Student: The target is a DUF3168 domain-containing protein from an unclassified Brevundimonas: MNIATALRTAAETALRADPATVAVFSPSNVRLYPLAAPMPPVFPYGLMLTDVAGDDTECGEGSEVTLTLELFAREATHAESAAKVEAMAGAARKALTKTLTLAGHVVDDWEFQFDRAVSDPDVLTAHRSVSITYLTSASA

The starting minibinder is: MSEEKRKAAIAEVEDNLPFMAINLGINVRRAFDSGTEEKVQEVVEVAERFAKELPQVVRKAMQ

Predicted starting complex, target first:
């Protein structure tokens, strides 16, 4: 299985299984999308974006795969939106800063990269970006 | 087409377009940061999806 697909699947599974994450994302759903949201988007939601770095050999040399969540919340006021997306980012970070099970790959370690506010042109939307890198070995 | 339907169609486009732009901007930034053909193709995929979706929103509101 492609490591980017494996990471998106593992992250989605981990977030949807985590009660703290479920509570802050939605009463009913953790809305996560791989490249683009449905339009118009239903808030809150996130984009799951992946970057793969490293040698592309099959001999077990390490790869780095980075998951970046772009998280969005839109409440009645910007302050409420910011508080919401901060809670979403905090819960997601805790659920994801660990060794995930990536089908067909071995996760050797993880490294938290950042959790930061991102400017959004919509006045009521708060946007926060969370990124974690996983160090992987080829499938074993 | 009634004035009410025209206003509804315009409002629907205005509700979609800014969020499409924000989403696409994220994809474009990542293509620049990586410089890979894969990320450029992701931008194209998203842009083509939104270009297809936007006219459908307008057509539905006008019918």
């Amino acid at each position: 299985m492609n490591i980017a697909t494996a990471l998106r699947t593992a992250a989605e599974t981990a977030l949807r299984a985590d009660p703290a994450t479920v509570a802050v994302f939605s009463p009913s759903n953790v809305r996560l999308y791989p490249l683009a949201a449905p339009m118009p988007p239903v808030f809150p939601y996130g984009l799951m974006l992946t970057d793969v770095a490293g040698d592309d050999t099959e001999c077990g040399e390490g790869s780095e795969v980075t998951l970046t969540l772009e998280l969005f919340a839109r409440e009645a006021t910007h302050a409420e939106s910011a508080a919401k997306v901060e809670a979403m980012a905090g819960a997601a970070r805790k659920a994801l800063t660990k060794t995930l099970t990536l089908a067909g790959h071995v996760v050797d370690d993880w490294e938290f990269q950042f959790d930061r506010a991102v400017s959004d042109p919509d006045v009521l939307t708060a946007h926060r970006s969370v990124s974690i890198t996983y160090l992987t070995s080829a499938s074993a | 087409m009634s004035e009410e339907k025209r206003k509804a169609a315009i409002a629907e486009v205005e509700d979609n377009l800014p969020f499409m732009a924000i989403n696409l901007g994220i994809n474009v930034r990542r293509a620049f940061d990586s410089g890979t053909e894969e990320k450029v193709q992701e931008v194209v995929e998203v842009a083509e999806r939104f270009a297809k979706e936007l006219p459908q929103v307008v057509r539905k509101a006008m019918q």

Where do they meet?

Tutor: Two binder helices lie against the target's L35–P41 loop, neighboring strands and the loop bearing P121 and D122. All structures and binding changes here are predictions, not measurements.

Student: Does binder change V46→P raise, lower or preserve binding?

Tutor: It lowers predicted binding sharply. V46, in the second helix, rests on target L35 and A36. Proline probably disrupts that helix, and no reliable binding pose emerges.

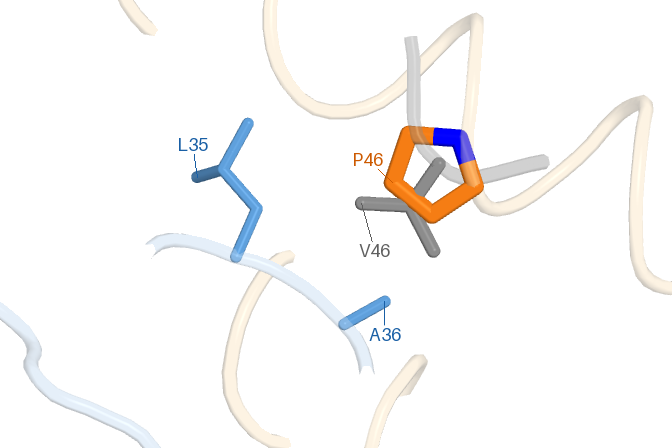
V46→P beside target L35 and A36, with the old side chain gray, the new orange and target residues blue. Dashes in these pictures mark polar contacts in a single prediction; some don't hold up in repeat predictions, and the text doesn't count them.

Student: What does V46→I do to affinity?

Tutor: Predicted affinity plummets, again without a trustworthy pose. Isoleucine adds just one carbon, so the fit against target L35 and A36 may be very tight.

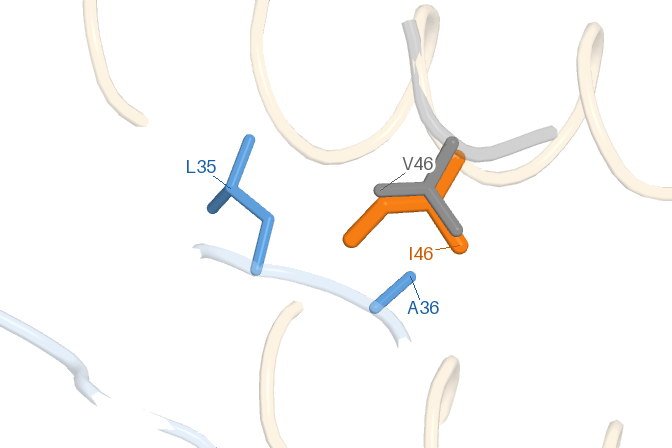
V46→I near target L35 and A36.

Student: Is N27→H beneficial?

Tutor: Yes, in the model. This first-helix position keeps its hydrogen bond to the backbone of target L35, and the ring adds packing against that leucine, plausibly explaining the gain. This design becomes the parent sequence, the basis for further changes and comparisons.

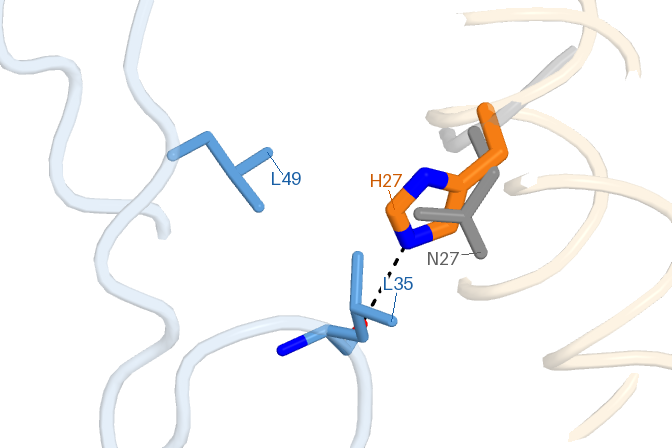
N27→H with target L35 and L49.

Student: Up, down or flat after E12→I + P18→K?

Tutor: Predicted binding goes up. Position 12 makes no lasting contact either way. P18 packed on target P121 and D122, whereas lysine forms a salt bridge with D122. Removing proline may also steady the first helix, though neither change is isolated. Both join the parent sequence.

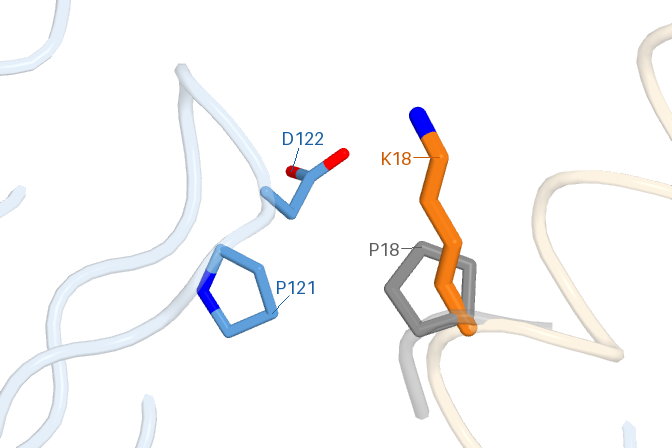
P18→K beside target P121 and D122.

Student: Is binding lower or higher after K39→E?

Tutor: Lower, as computed. The binder's second-helix K39 hydrogen-bonds to target T50's backbone and pairs with D51. Glutamate loses both interactions and probably repels D51.

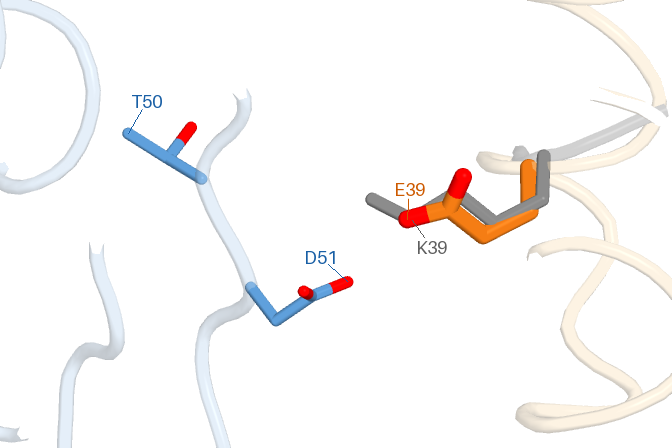
K39→E facing target T50 and D51.

Student: Does F19→W + F50→I raise, lower or preserve binding?

Tutor: It lowers modelled binding. In the first helix, tryptophan keeps target M39 and P41 but trades A37, P38 and Y45 for F43, F72, P121 and T125. In the second, isoleucine loses F50's hold on target A36 and M39. Either could be responsible.

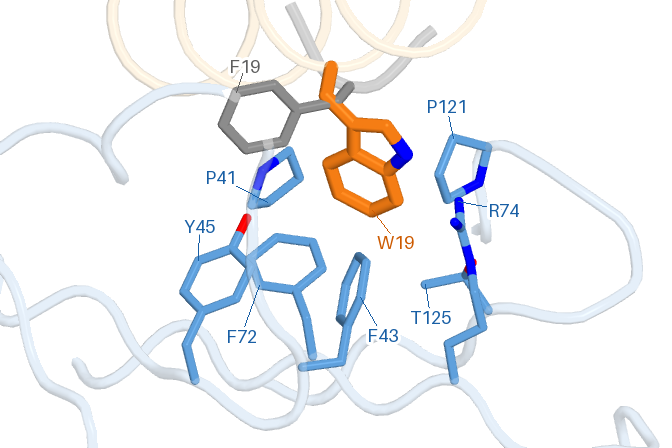
F19→W among target P41, F43, Y45 and F72.

Student: What does I22→L + E42→D do to affinity?

Tutor: Predicted affinity is essentially unchanged. Leucine still covers target F72 and P121, though not D120, and aspartate still touches target L35. Binder K18's salt bridge disappears, so it may be dispensable.

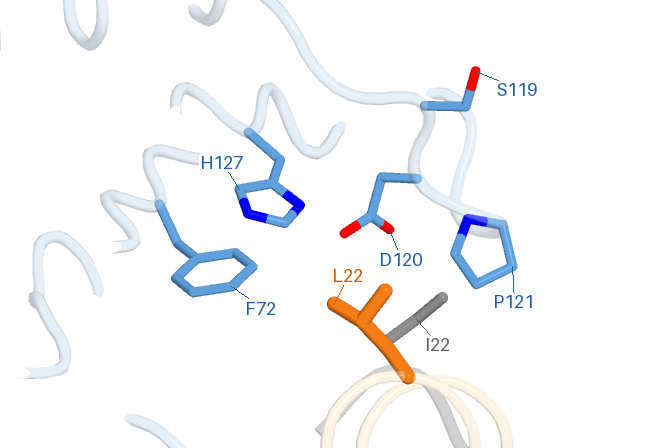
I22→L near target F72 and P121.

Student: Is I26→Y + E53→D beneficial?

Tutor: No, it is predicted to be very detrimental. I26 lies on target strand residues E70, F72 and H127. Tyrosine hydrogen-bonds to E70 and reaches L49 but abandons the other two. Position 53 keeps its contacts with target M39, so I suspect tyrosine's bulk, without proof.

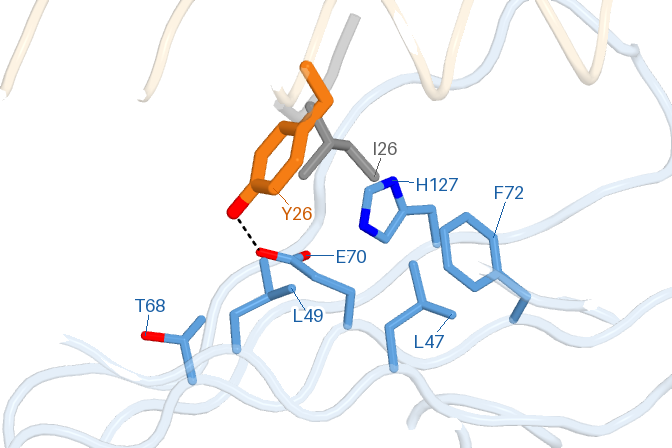
I26→Y over target L49, E70, F72 and H127.

Student: Up, down or flat after F19→W + F50→V?

Tutor: Far down, by prediction. Tryptophan makes the same contacts as before, and valine also misses target A36 and M39. Only position 50 differs from the earlier tryptophan design, suggesting that shrinking it further costs more.

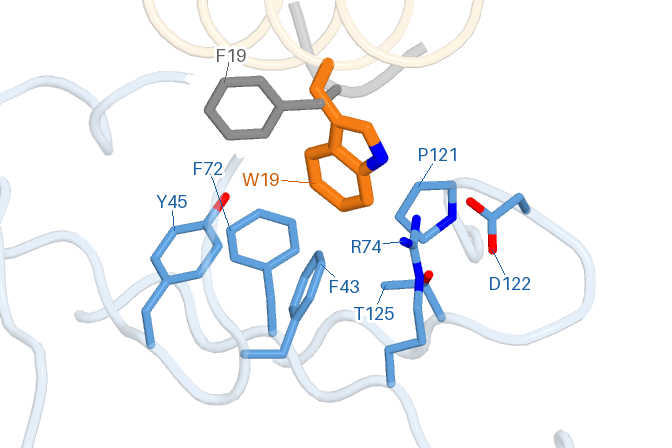
F19→W with target F43, F72, P121 and T125.

Student: Is binding lower or higher after F19→S + E53→Q?

Tutor: Neither; the prediction is about the same. Serine retains only target M39 and P41, while glutamine keeps the hydrogen bond to M39's backbone. Binder N23 gains loop contacts, perhaps compensating for the missing ring.

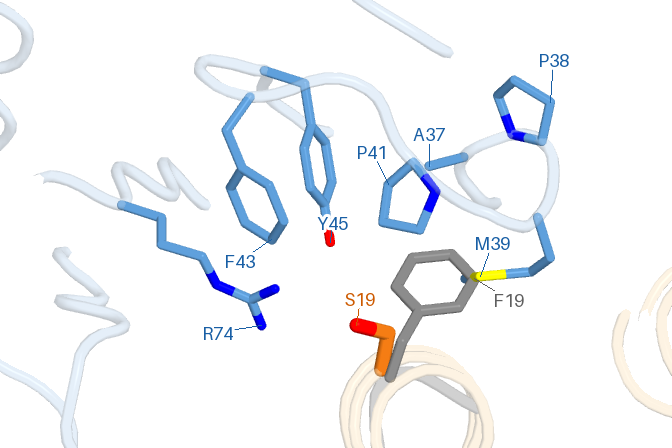
F19→S near target M39, P41 and Y45.

Student: Does N16→A raise, lower or preserve binding?

Tutor: It preserves computed binding. This first-helix residue keeps touching target M39 and lets go of P40, so its amide seems unnecessary. The parent sequence keeps N16.

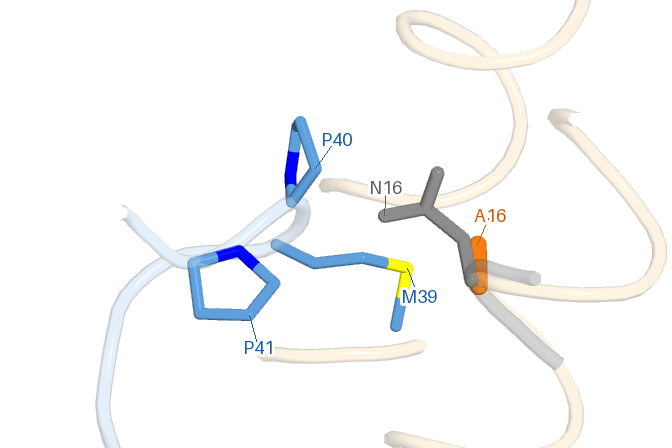
N16→A beside target M39 and P40.

Student: What does K39→D + F50→L do to affinity?

Tutor: It greatly lowers expected affinity. Aspartate replaces the bonds to target T50 and D51 with like charges side by side, while leucine only grazes target M39. Both plausibly hurt.

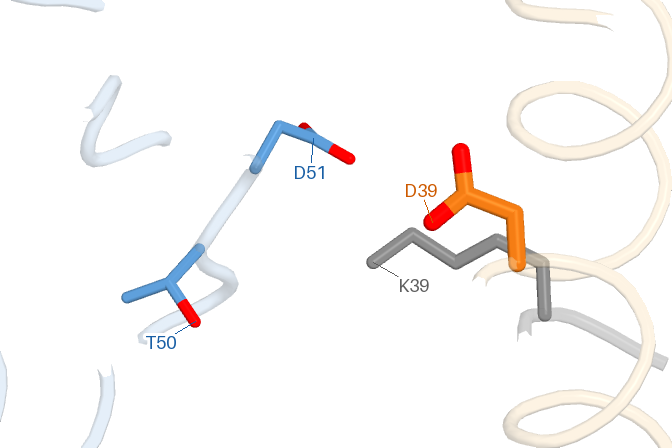
K39→D facing target T50 and D51.

Student: Is N23→D beneficial?

Tutor: No, the model finds it detrimental. This first-helix residue swaps its hydrogen bond to target Y45 for one to A37's backbone, plus packing on A36. A short charged side chain may not bond well enough here to repay shedding water.

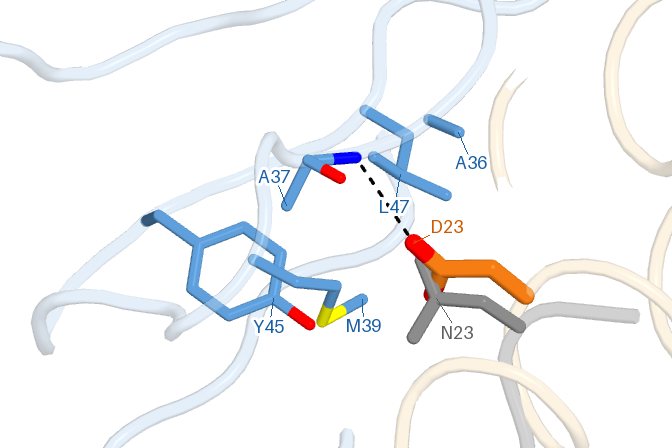
N23→D near target A36, A37 and Y45.

Student: Up, down or flat after F19→M + E45→D?

Tutor: Flat, as predicted. Methionine offers flexible hydrophobic packing on target M39, P41 and F43, a smaller patch than phenylalanine's. Shortening binder E45 loses target L35, apparently a peripheral contact.

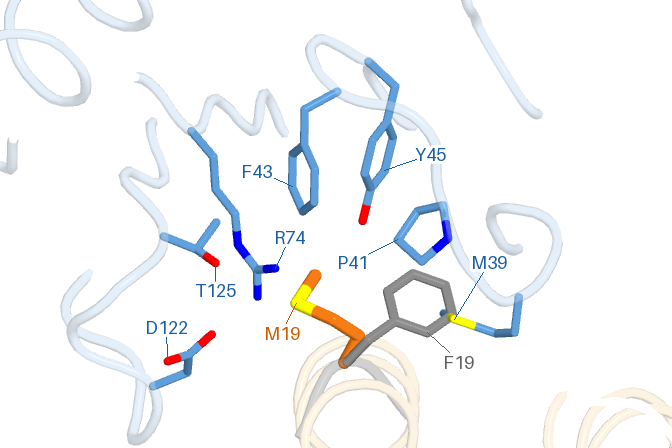
F19→M among target M39, P41 and F43.

Student: Is binding lower or higher after N16→A + N23→E?

Tutor: Higher, in the prediction. Alanine touches only target P40. Glutamate keeps the hydrogen bond to target Y45, adds one to A37's backbone and packs on M39 and L47, while binder F19 shifts toward target F72 and P121. Since N16→A alone is neutral, glutamate's reach is the likelier cause. Both enter the parent sequence.

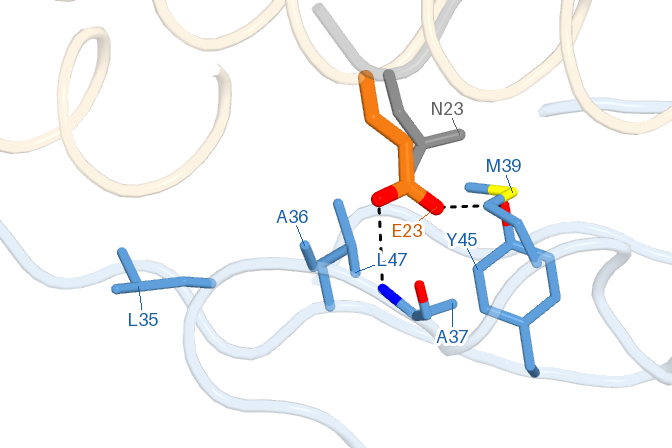
N23→E among target A37, M39, Y45 and L47.

Student: Does A16→L + E23→D raise, lower or preserve binding?

Tutor: It lowers predicted binding substantially. Leucine adds target M39 alongside P40, but aspartate holds only Y45, losing A37, M39 and L47. Aspartate again seems too short to bridge the site, though leucine may share the blame.

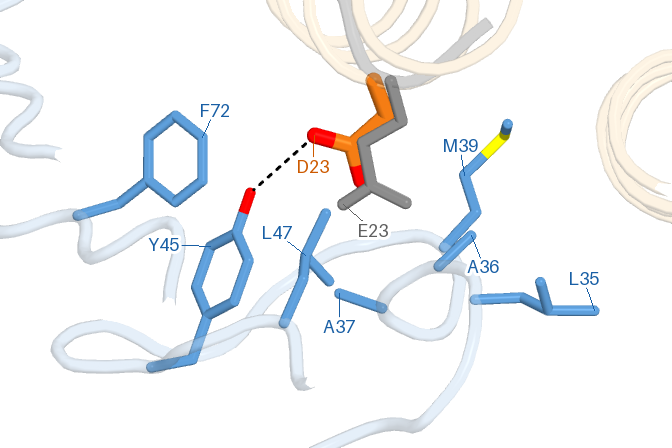
E23→D with target A37, M39, Y45 and L47.

Student: What does A16→E + V57→T do to affinity?

Tutor: Computed affinity falls. Glutamate touches target M39 as well as P40, while threonine, late in the second helix, loses valine's contact with both. Added polarity around this hydrophobic pair may be the problem.

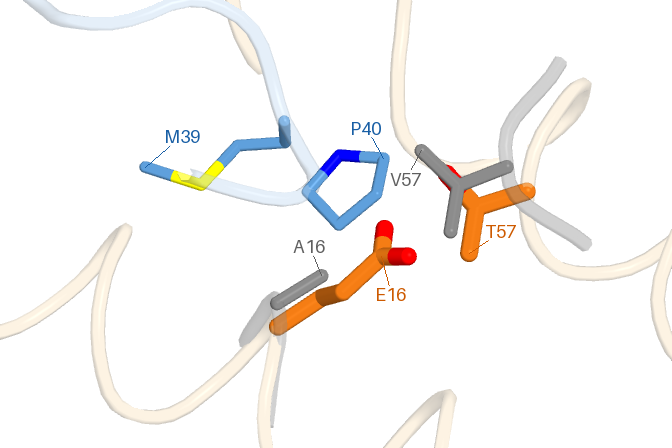
A16→E + V57→T around target M39 and P40.

Student: Is I22→L + E45→D beneficial?

Tutor: No, it is predicted to be inconsequential. Leucine covers target F72 and P121 as isoleucine does, and aspartate again gives up target L35 without evident cost.

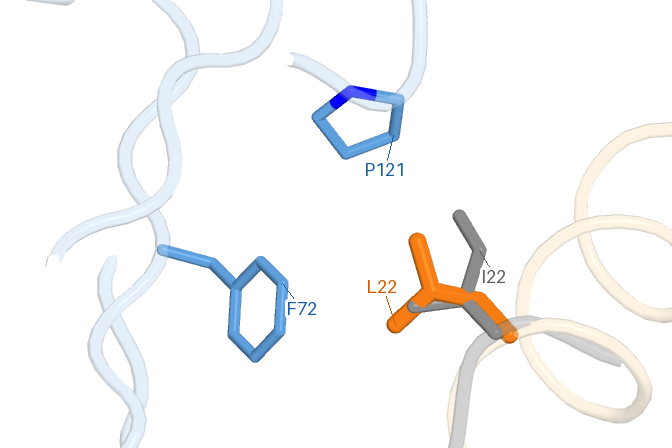
I22→L against target F72 and P121.

Student: Up, down or flat after K39→N?

Tutor: Flat, in the model. Asparagine gives up the salt bridge and the bond to target T50 but hydrogen-bonds to D51. Avoiding repulsion seems to matter more here than supplying positive charge.

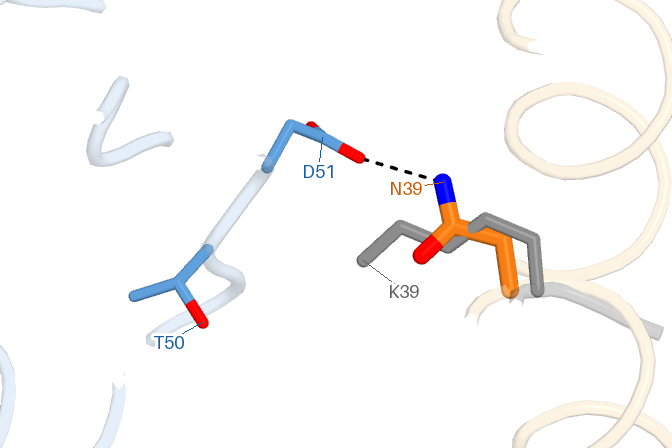
K39→N beside target T50 and D51.

Student: Which design is best overall?

Tutor: The one carrying E12→I + N16→A + P18→K + N23→E + N27→H, predicted to bind far better than the start, with a confidently modelled interface: MSEEKRKAAIAIVEDALKFMAIELGIHVRRAFDSGTEEKVQEVVEVAERFAKELPQVVRKAMQ

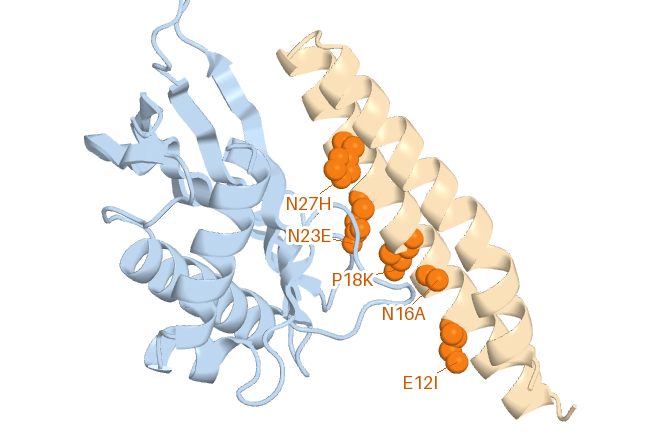
The final complex, target pale blue and binder pale orange, with changed side chains as orange spheres.

Student: So what does this target want?

Tutor: The predictions favor a close fit around its L35–P41 loop. On the binder, that means valine at 46, histidine at 27 against target L35, and glutamate at 23 spanning target A37 and Y45. They also favor keeping F50 and V57 on target M39 and I26 on the strands, though that evidence comes from paired changes. Lysine or asparagine at 39 suits target D51, and lysine at 18 complements target D122. Binder positions 19, 22, 42 and 45 tolerate some substitution.

The predictions argue against proline or isoleucine at 46, aspartate at 23 and negative charge at 39, and less certainly against tyrosine at 26 or smaller side chains at 50.